User: The target is the bacterial sulfur carrier protein ThiS: MTIKVNGKDILIEKAVTVKELLEIQKVEMPDYVTVQINDEILDKGDFETLTVKEGDVVEFLYFMGGGAL

The starting antibody Fv is: VH: QVQLVQSGAEVKKPGSSVKVSCKTSGGTSKIYSDNWVRQAPGQGPEWMGRVFPILEITNYAQKFQGRITITADKSTSTAYMELSSLTSEDTAIYYCARIELQRDGTLKRYWGQGTLVTVSS VL: QSVLTQPPSASGTPGQRVTISCSGSSSNIGSEEVNWYQHLPGTAPKLLMSSNDNRASGVPARFSGSKSGTSASLAISGLRSEDEADYYCASADSITDSTVFGGGTKLTVL

Folding the sequences together gives this model.
């Protein structure tokens, strides 16, 4: 199946969870990444259960240390 | 309009704990942190810690490590700060403040009205 | 003891320019952006400046900010009596992964 990750087409042989996708993509600082799928921000609690689907548009976003007040 | 509404004023005895709530309405981003700041009489503001609810990450100022707990309930859009082992030096106005990451990459900051916590024997 | 250092007071007469300094270190102001707040007792702090020199929405152009090295400055030109308030600087600190504040400056308009 093909999904888009940060604007780049990625071929994966089977459905993977969001957690597995983070591992396959070797995402830096995975505890601090925000995951957006099809313009919706995914809660961290769903990373282990939600699977990516054919044609999903996935974005990895970083909130730069949360900023200062 | 984003609005942060805090729980009411509290009077506590030394050695007890306090838990202050902060409910957000009208939030425009899921990418945010809820921060806790206090200001004692005659002192400048002091950052206590924060939570990133969607990331499930918390950070605490070293001064409060071990006696502060910050949590969030995403279903009610409410953050909580609990401070234990209170002393008179913990008498302050406690603020919650939200930093939201906007779609254009900018940050917006929103503050609650403050909660007076008085610790006296 | 505040992490950032501000003068405890400042004063000016209407129409004058006043500056308020904020001194930090390489782990905060030296490497991070500075925000400024106006604070009236009994109210929430009001953001005046973000990212060193960006005025918040609704803040008059007579407020300006700057940063050099490990220090920042808030300037208020055309001073008005309504500017009488407490002013605080804030910055991230990259070592403590936190927001740090100044002790505040009480501005009196004479």
């Amino acid at each position: 199946m093909t999904i888009k990750v940060n604007g780049k087409d990625i071929l994966i042989e089977k459905a993977v969870t969001v957690k597995e996708l983070l591992e396959i993509q070797k995402v830096e600082m995975p505890d601090y990444v925000t995951v957006q799928i099809n313009d919706e921000i995914l809660d961290k609690g769903d990373f282990e259960t939600l699977t990516v689907k054919e044609g999903d548009v996935v974005e990895f976003l970083y909130f730069m240390g949360g900023g200062a007040l | 309009q984003v609005q942060l509404v805090q729980s009411g004023a509290e009077v506590k005895k030394p050695g007890s704990s306090v838990k202050v709530s902060c409910k957000t309405s009208g939030g425009t981003s899921k990418i945010y942190s809820d921060n806790w700041v206090r200001q004692a009489p005659g002192q400048g503001p002091e950052w206590m810690g924060r939570v990133f609810p969607i990331l499930e990450i918390t950070n605490y100022a070293q001064k409060f490590q071990g006696r502060i707990t910050i949590t969030a309930d995403k279903s009610t859009s409410t953050a909580y700060m609990e401070l234990s082992s209170l002393t008179s030096e913990d008498t302050a106005i406690y603020y919650c403040a939200r930093i939201e990451l906007q779609r254009d990459g900018t940050l917006k900051r929103y503050w609650g009205q403050g909660t007076l916590v008085t610790v006296s024997s | 003891q505040s992490v950032l250092t501000q003068p405890p007071s400042a004063s000016g007469t209407p129409g004058q320019r006043v500056t308020i300094s904020c001194s930090g270190s390489s782990s905060n102001i030296g490497s991070e952006e500075v925000n400024w707040y106006q604070h009236l007792p009994g109210t929430a702090p009001k953001l005046l400046m973000s990212s060193n020199d960006n005025r918040a929405s609704g803040v008059p152009a007579r407020f300006s900010g700057s940063k050099s090295g490990t220090s920042a400055s808030l300037a208020i030109s055309g001073l008005r009596s309504e500017d009488e308030a407490d002013y605080y600087c804030a910055s991230a600190d990259s070592i403590t992964d936190s927001t740090v504040f100044g002790g505040g400056t009480k501005l009196t308009v004479l």

Where do they meet?

Model: The heavy-chain loops cover target Tyr32, Ile41 and Phe63, while the target's tail, ending in Ala68 and Leu69, lies between the two antibody chains. Antibody residues carry H: or L: and are numbered sequentially along each chain; target residues have no prefix. All structures and binding effects here are computed, not measured.

User: What does H:Ile57 to Leu do?

Model: This CDR-H2 isoleucine rests against Tyr32. The mutation is a predicted gain and becomes the running best. Leucine reaches Asp31 as well, and H:Asn59 and L:Asp97 gain hydrogen bonds to Tyr32. Moving the side chain's branch outward may suit this target loop better.

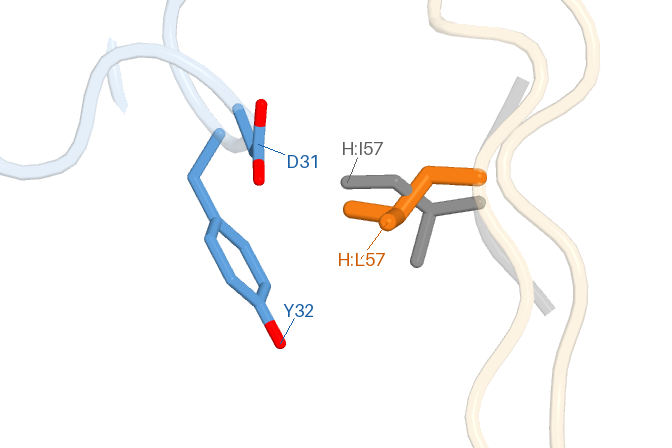
H:Ile57 to Leu beside Asp31 and Tyr32, with the old side chain gray, the new one orange and target residues blue. Dashes in these pictures mark polar contacts in a single prediction; the description keeps to bonds found in a majority of the models.

User: And L:Thr99 to Tyr, in CDR-L3?

Model: The threonine touches Leu69 and hydrogen-bonds to its backbone. Tyrosine is predicted to boost binding and is carried forward. It lies against both Ala68 and Leu69 and bonds to the Gly65 backbone, so its longer reach probably secures more of the tail.

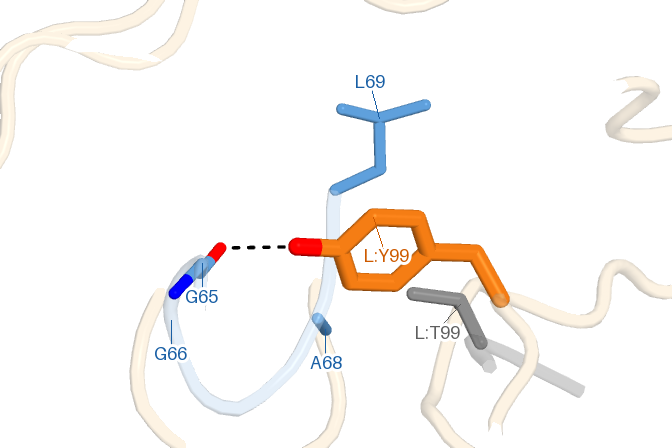
L:Thr99 to Tyr, with Gly65, Gly66, Ala68 and Leu69.

User: What about H:Leu57 to Phe, H:Ile99 to Gly and H:Arg109 to Ala?

Model: H:Leu57 contacts Tyr32. In CDR-H3, H:Ile99 touches Phe63 and Leu69, and H:Arg109 bonds to the Ala68 backbone. The variant is computed to be unfavorable and is dropped. Phenylalanine adds Asp31 and alanine meets Leu69, but glycine only grazes its neighbors and the arginine's bond disappears. A looser hold on the tail is plausible, though no mutation is isolated.

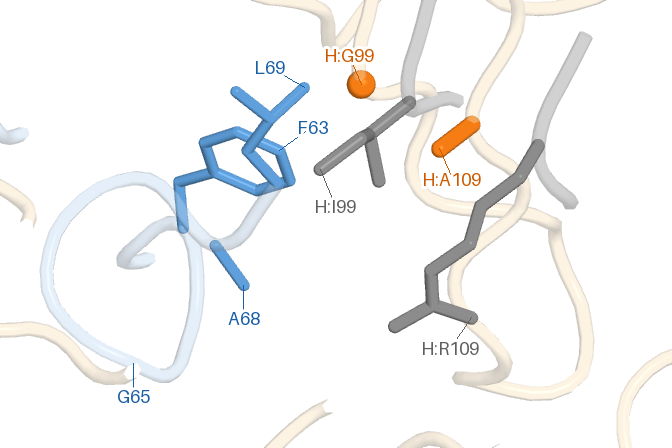
H:Ile99 to Gly and H:Arg109 to Ala, with Phe63, Ala68 and Leu69.

User: Suppose we combine H:Arg109 to Leu, L:Ser91 to Ile and L:Tyr99 to Trp?

Model: The arginine and tyrosine bond to the backbone at Ala68 and Gly65 respectively, while the serine brushes Gly67 and Ala68. This is a predicted loss. Tryptophan still covers the tail and bonds to Leu69, but leucine makes little contact and isoleucine nothing steady. Giving up both original hydrogen bonds may be the cost.

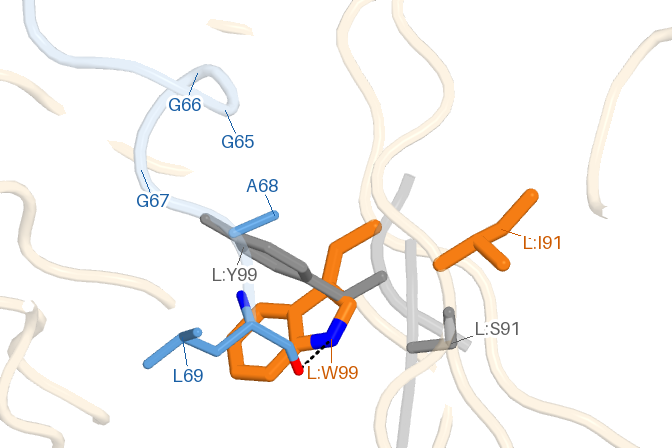
L:Tyr99 to Trp and L:Ser91 to Ile, along Gly65 through Leu69.

User: How does H:Leu101 to Phe fare?

Model: This CDR-H3 leucine sits against Phe63. Predicted binding is essentially unchanged, so leucine stays. The new ring also meets Phe63, but H:Phe52 loses that contact, suggesting an even trade.

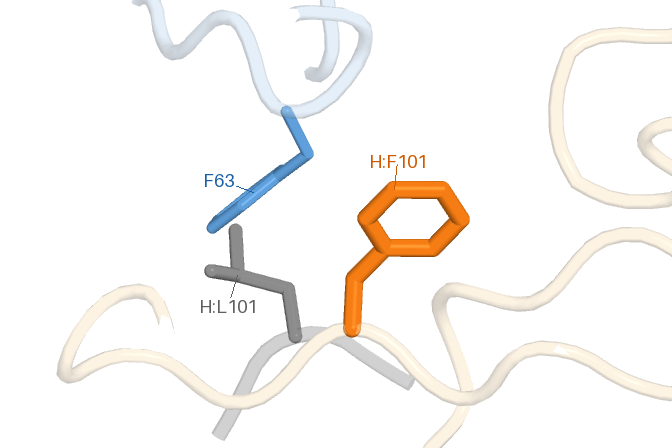
H:Leu101 to Phe, beside Phe63.

User: What of H:Leu57 to Met, H:Leu101 to Lys and L:Tyr99 to Gln?

Model: These contact Tyr32, Phe63 and the tail, respectively. Together, the mutations are predicted to diminish binding sharply. All three replacements keep their packing partners, and glutamine bonds to the backbone at Gly67 and Leu69 instead of Gly65. The contacts do not readily explain so large a drop.

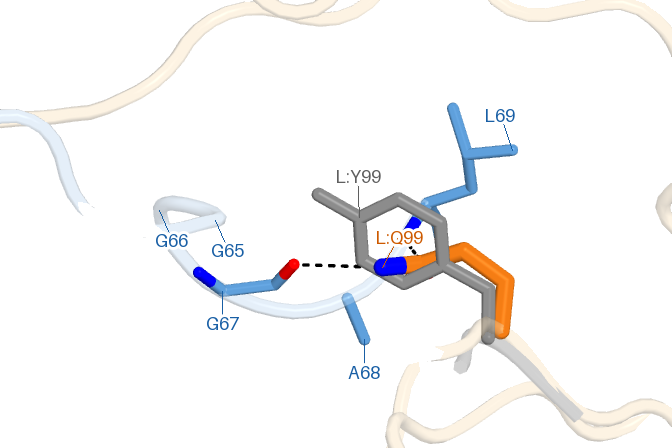
L:Tyr99 to Gln, along Gly65 through Leu69.

User: And H:Leu107 to Gly?

Model: This is another CDR-H3 leucine on Phe63. The computed effect is neutral, and the running best stands. Glycine hardly reaches Phe63, but new contacts from H:Ile99 and H:Arg109 to Gly65 may compensate.

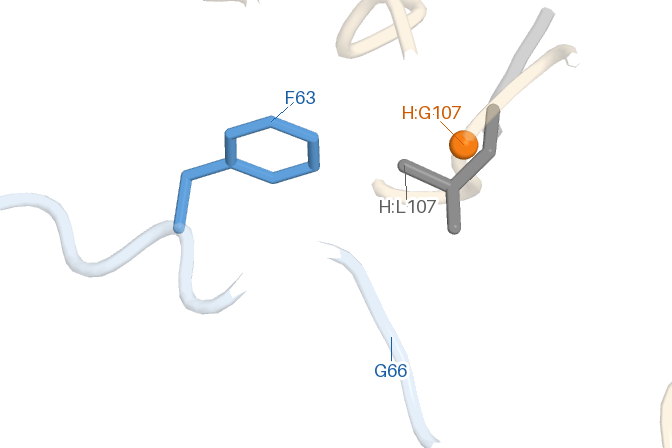
H:Leu107 to Gly, with Phe63 and Gly66.

User: What happens with H:Arg50 to Ser, H:Phe52 to Leu and H:Leu101 to Asn?

Model: In CDR-H2, the arginine bonds to the Met64 backbone and the phenylalanine spans Tyr32, Phe63, Met64 and Gly65. H:Leu101 adjoins Phe63. The result is a large predicted loss, with no reliable bound arrangement to inspect. Smaller or more polar side chains may leave the Phe63 region poorly supported.

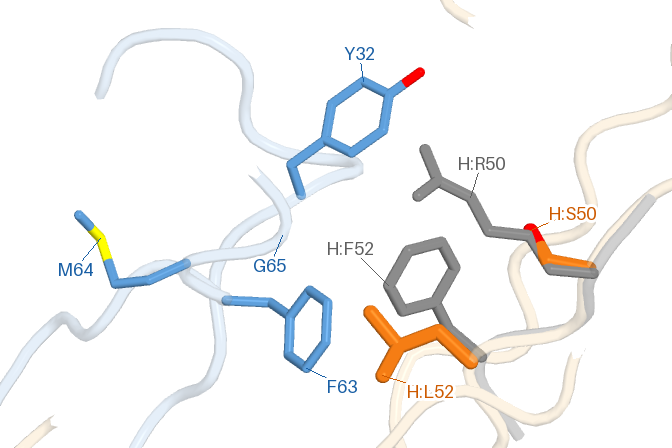
H:Phe52 to Leu and H:Arg50 to Ser, with Tyr32, Phe63, Met64 and Gly65.

User: How about H:Ser33 to Asn, L:Asn54 to Asp and L:Tyr99 to Thr?

Model: The CDR-H1 serine skims Phe63, the CDR-L2 asparagine has no stable contact, and the tyrosine holds the tail. The combination is computed to be unfavorable. H:Asn33 meets Phe63 and bonds to the Gly66 backbone, L:Asp54 stays unengaged, and threonine holds only Leu69. Undoing the earlier tyrosine gain is a likely contributor.

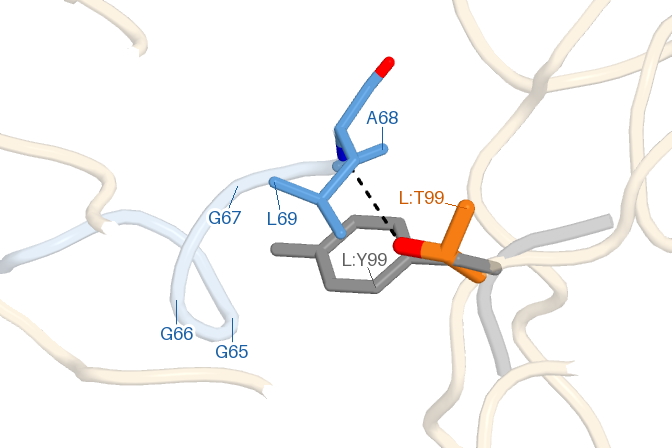
L:Tyr99 to Thr, along Gly65 through Leu69.

User: What does H:Tyr32 to Leu do?

Model: This CDR-H1 tyrosine only grazes Phe63. Leucine is predicted to diminish binding. It contacts Phe63 and Gly66, but the binding pose moves: H:Ile31 loses Thr34 and Phe63, and H:Phe52 loses Phe63. That disturbance probably outweighs the local contacts.

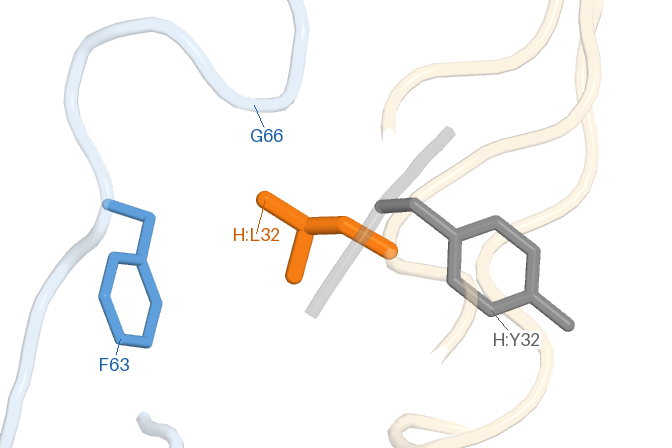
H:Tyr32 to Leu, with Phe63 and Gly66.

User: And H:Tyr32 to Trp?

Model: Starting from the same marginal contact with Phe63, predicted binding holds level, so tyrosine remains. Tryptophan is equally peripheral and leaves other contacts intact. An aromatic ring here may mainly support the loop's shape.

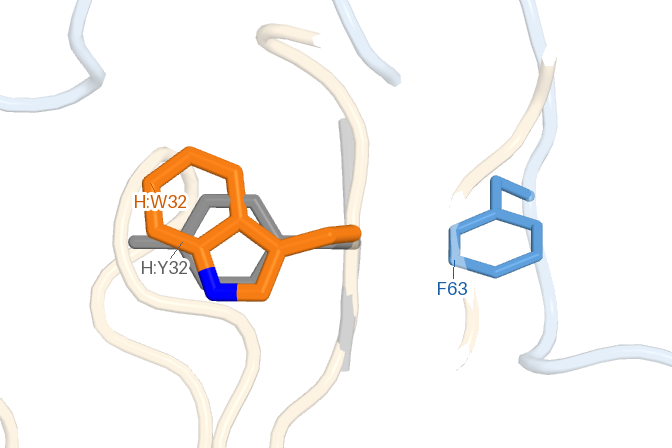
H:Tyr32 to Trp, beside Phe63.

User: What about H:Ile31 to Tyr, H:Leu55 to Phe and L:Tyr99 to Gly?

Model: H:Ile31 covers Thr34, Ile41 and Phe63, H:Leu55 touches Tyr32, and L:Tyr99 lines the tail. The variant is computed to be strongly unfavorable. H:Tyr31 trades Phe63 for a bond to the Lys44 backbone, and H:Phe55 adds Met64. Glycine makes no lasting target contact, which likely accounts for part of the loss.

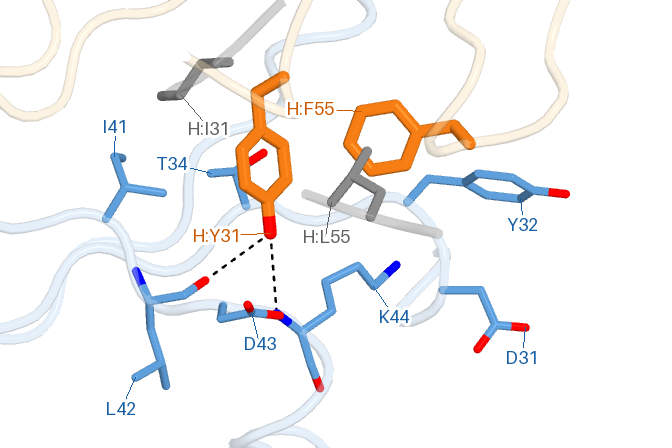
H:Ile31 to Tyr and H:Leu55 to Phe, with Tyr32, Thr34, Ile41 and Lys44.

User: And H:Phe52 to Tyr, H:Leu55 to Trp and L:Asn35 to Leu?

Model: Both heavy-chain residues touch Tyr32, with H:Phe52 also spanning Phe63 through Gly65. In CDR-L1, L:Asn35 contacts Ala68 and bonds to the Leu69 backbone. A large predicted loss follows, and the complex is too uncertain to assign contacts. Larger rings may crowd the site, and leucine's side chain cannot supply asparagine's hydrogen bond.

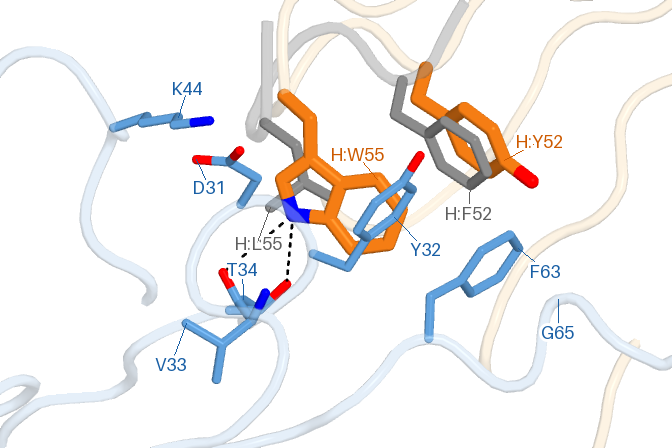
H:Leu55 to Trp and H:Phe52 to Tyr, with Tyr32, Phe63 and Gly65.

User: How does L:Tyr99 to Glu fare?

Model: Tyrosine bonds to Gly65 and covers Ala68 and Leu69. Replacing it is predicted to diminish binding. Glutamate keeps both packing partners but bonds to Leu69 instead, while H:Phe52 loses Met64 and Gly65. A flexible, charged side chain probably suits this nonpolar tail less well than the ring.

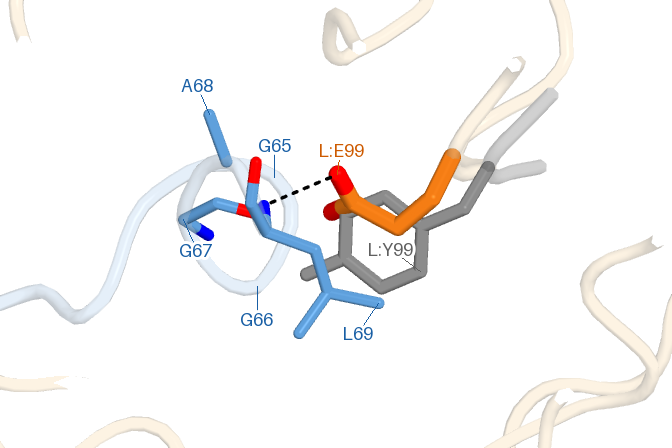
L:Tyr99 to Glu, along Gly65 through Leu69.

User: What of H:Ser33 to Thr, H:Ile54 to Leu and H:Leu107 to Lys?

Model: The serine skims Phe63, H:Ile54 in CDR-H2 shares a backbone hydrogen bond with Lys44, and H:Leu107 rests on Phe63. This variant is a predicted gain and becomes the running best. Threonine and lysine both contact Phe63, H:Leu54 meets Ile41, and H:Lys30 gains a salt bridge to Asp43. Fuller packing may explain it, though the mutations cannot be credited separately. L:Tyr99 loses its Gly65 bond, so that bond appears dispensable.

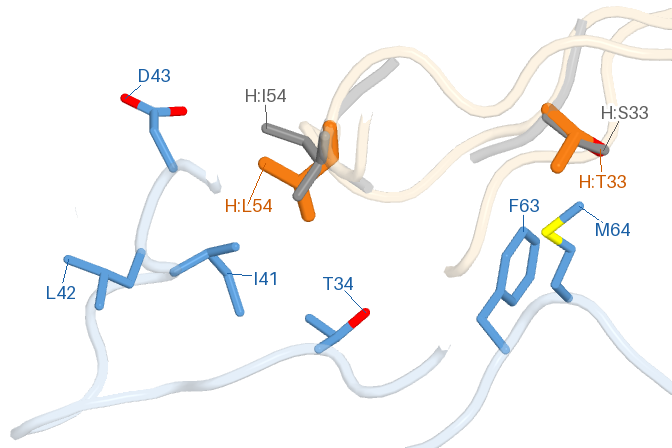
H:Ile54 to Leu and H:Ser33 to Thr, with Ile41, Asp43 and Phe63.

User: Which design is best overall?

Model: The one carrying H:Thr33, H:Leu54, H:Leu57, H:Lys107 and L:Tyr99. It shows a large predicted gain over the start, with a confidently modelled interface.

Its sequence is: VH: QVQLVQSGAEVKKPGSSVKVSCKTSGGTSKIYTDNWVRQAPGQGPEWMGRVFPLLELTNYAQKFQGRITITADKSTSTAYMELSSLTSEDTAIYYCARIELQRDGTKKRYWGQGTLVTVSS VL: QSVLTQPPSASGTPGQRVTISCSGSSSNIGSEEVNWYQHLPGTAPKLLMSSNDNRASGVPARFSGSKSGTSASLAISGLRSEDEADYYCASADSITDSYVFGGGTKLTVL

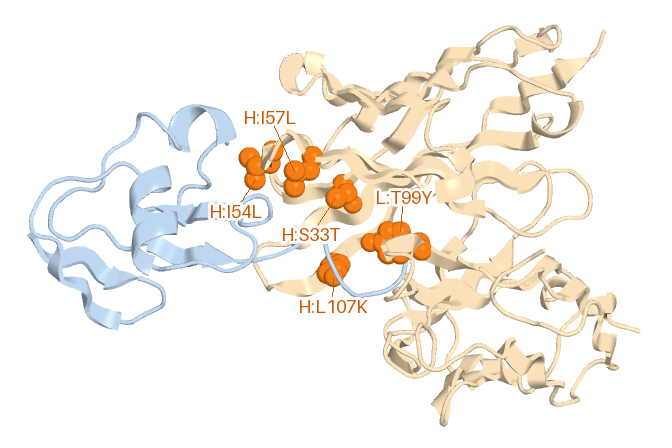
The final complex, with the target pale blue, the binder pale orange and side chains that differ from the start as orange spheres.

User: What does this target want from a binder?

Model: The predictions favor enclosing Leu69 with nonpolar side chains, including H:Ile99, H:Trp111 and L:Phe101, while H:Arg109, L:Asn35 and L:Tyr37 hydrogen-bond to the tail's backbone. L:Tyr99 is preferred alongside, outperforming threonine and glutamate in direct comparisons.

They also favor hydrophobic cover for Phe63 from H:Ile31, H:Phe52 and H:Leu101, with H:Leu54 against Ile41 and H:Leu55 and H:Leu57 against Tyr32. Position H:32 does better aromatic, whereas H:107 is tolerant.

They disfavor replacing L:Tyr99 and, on evidence from combined mutations only, removing the tail's hydrogen-bond partners or altering H:Phe52 along with its neighbors. An added contact offers little predicted benefit when it displaces those already around Phe63.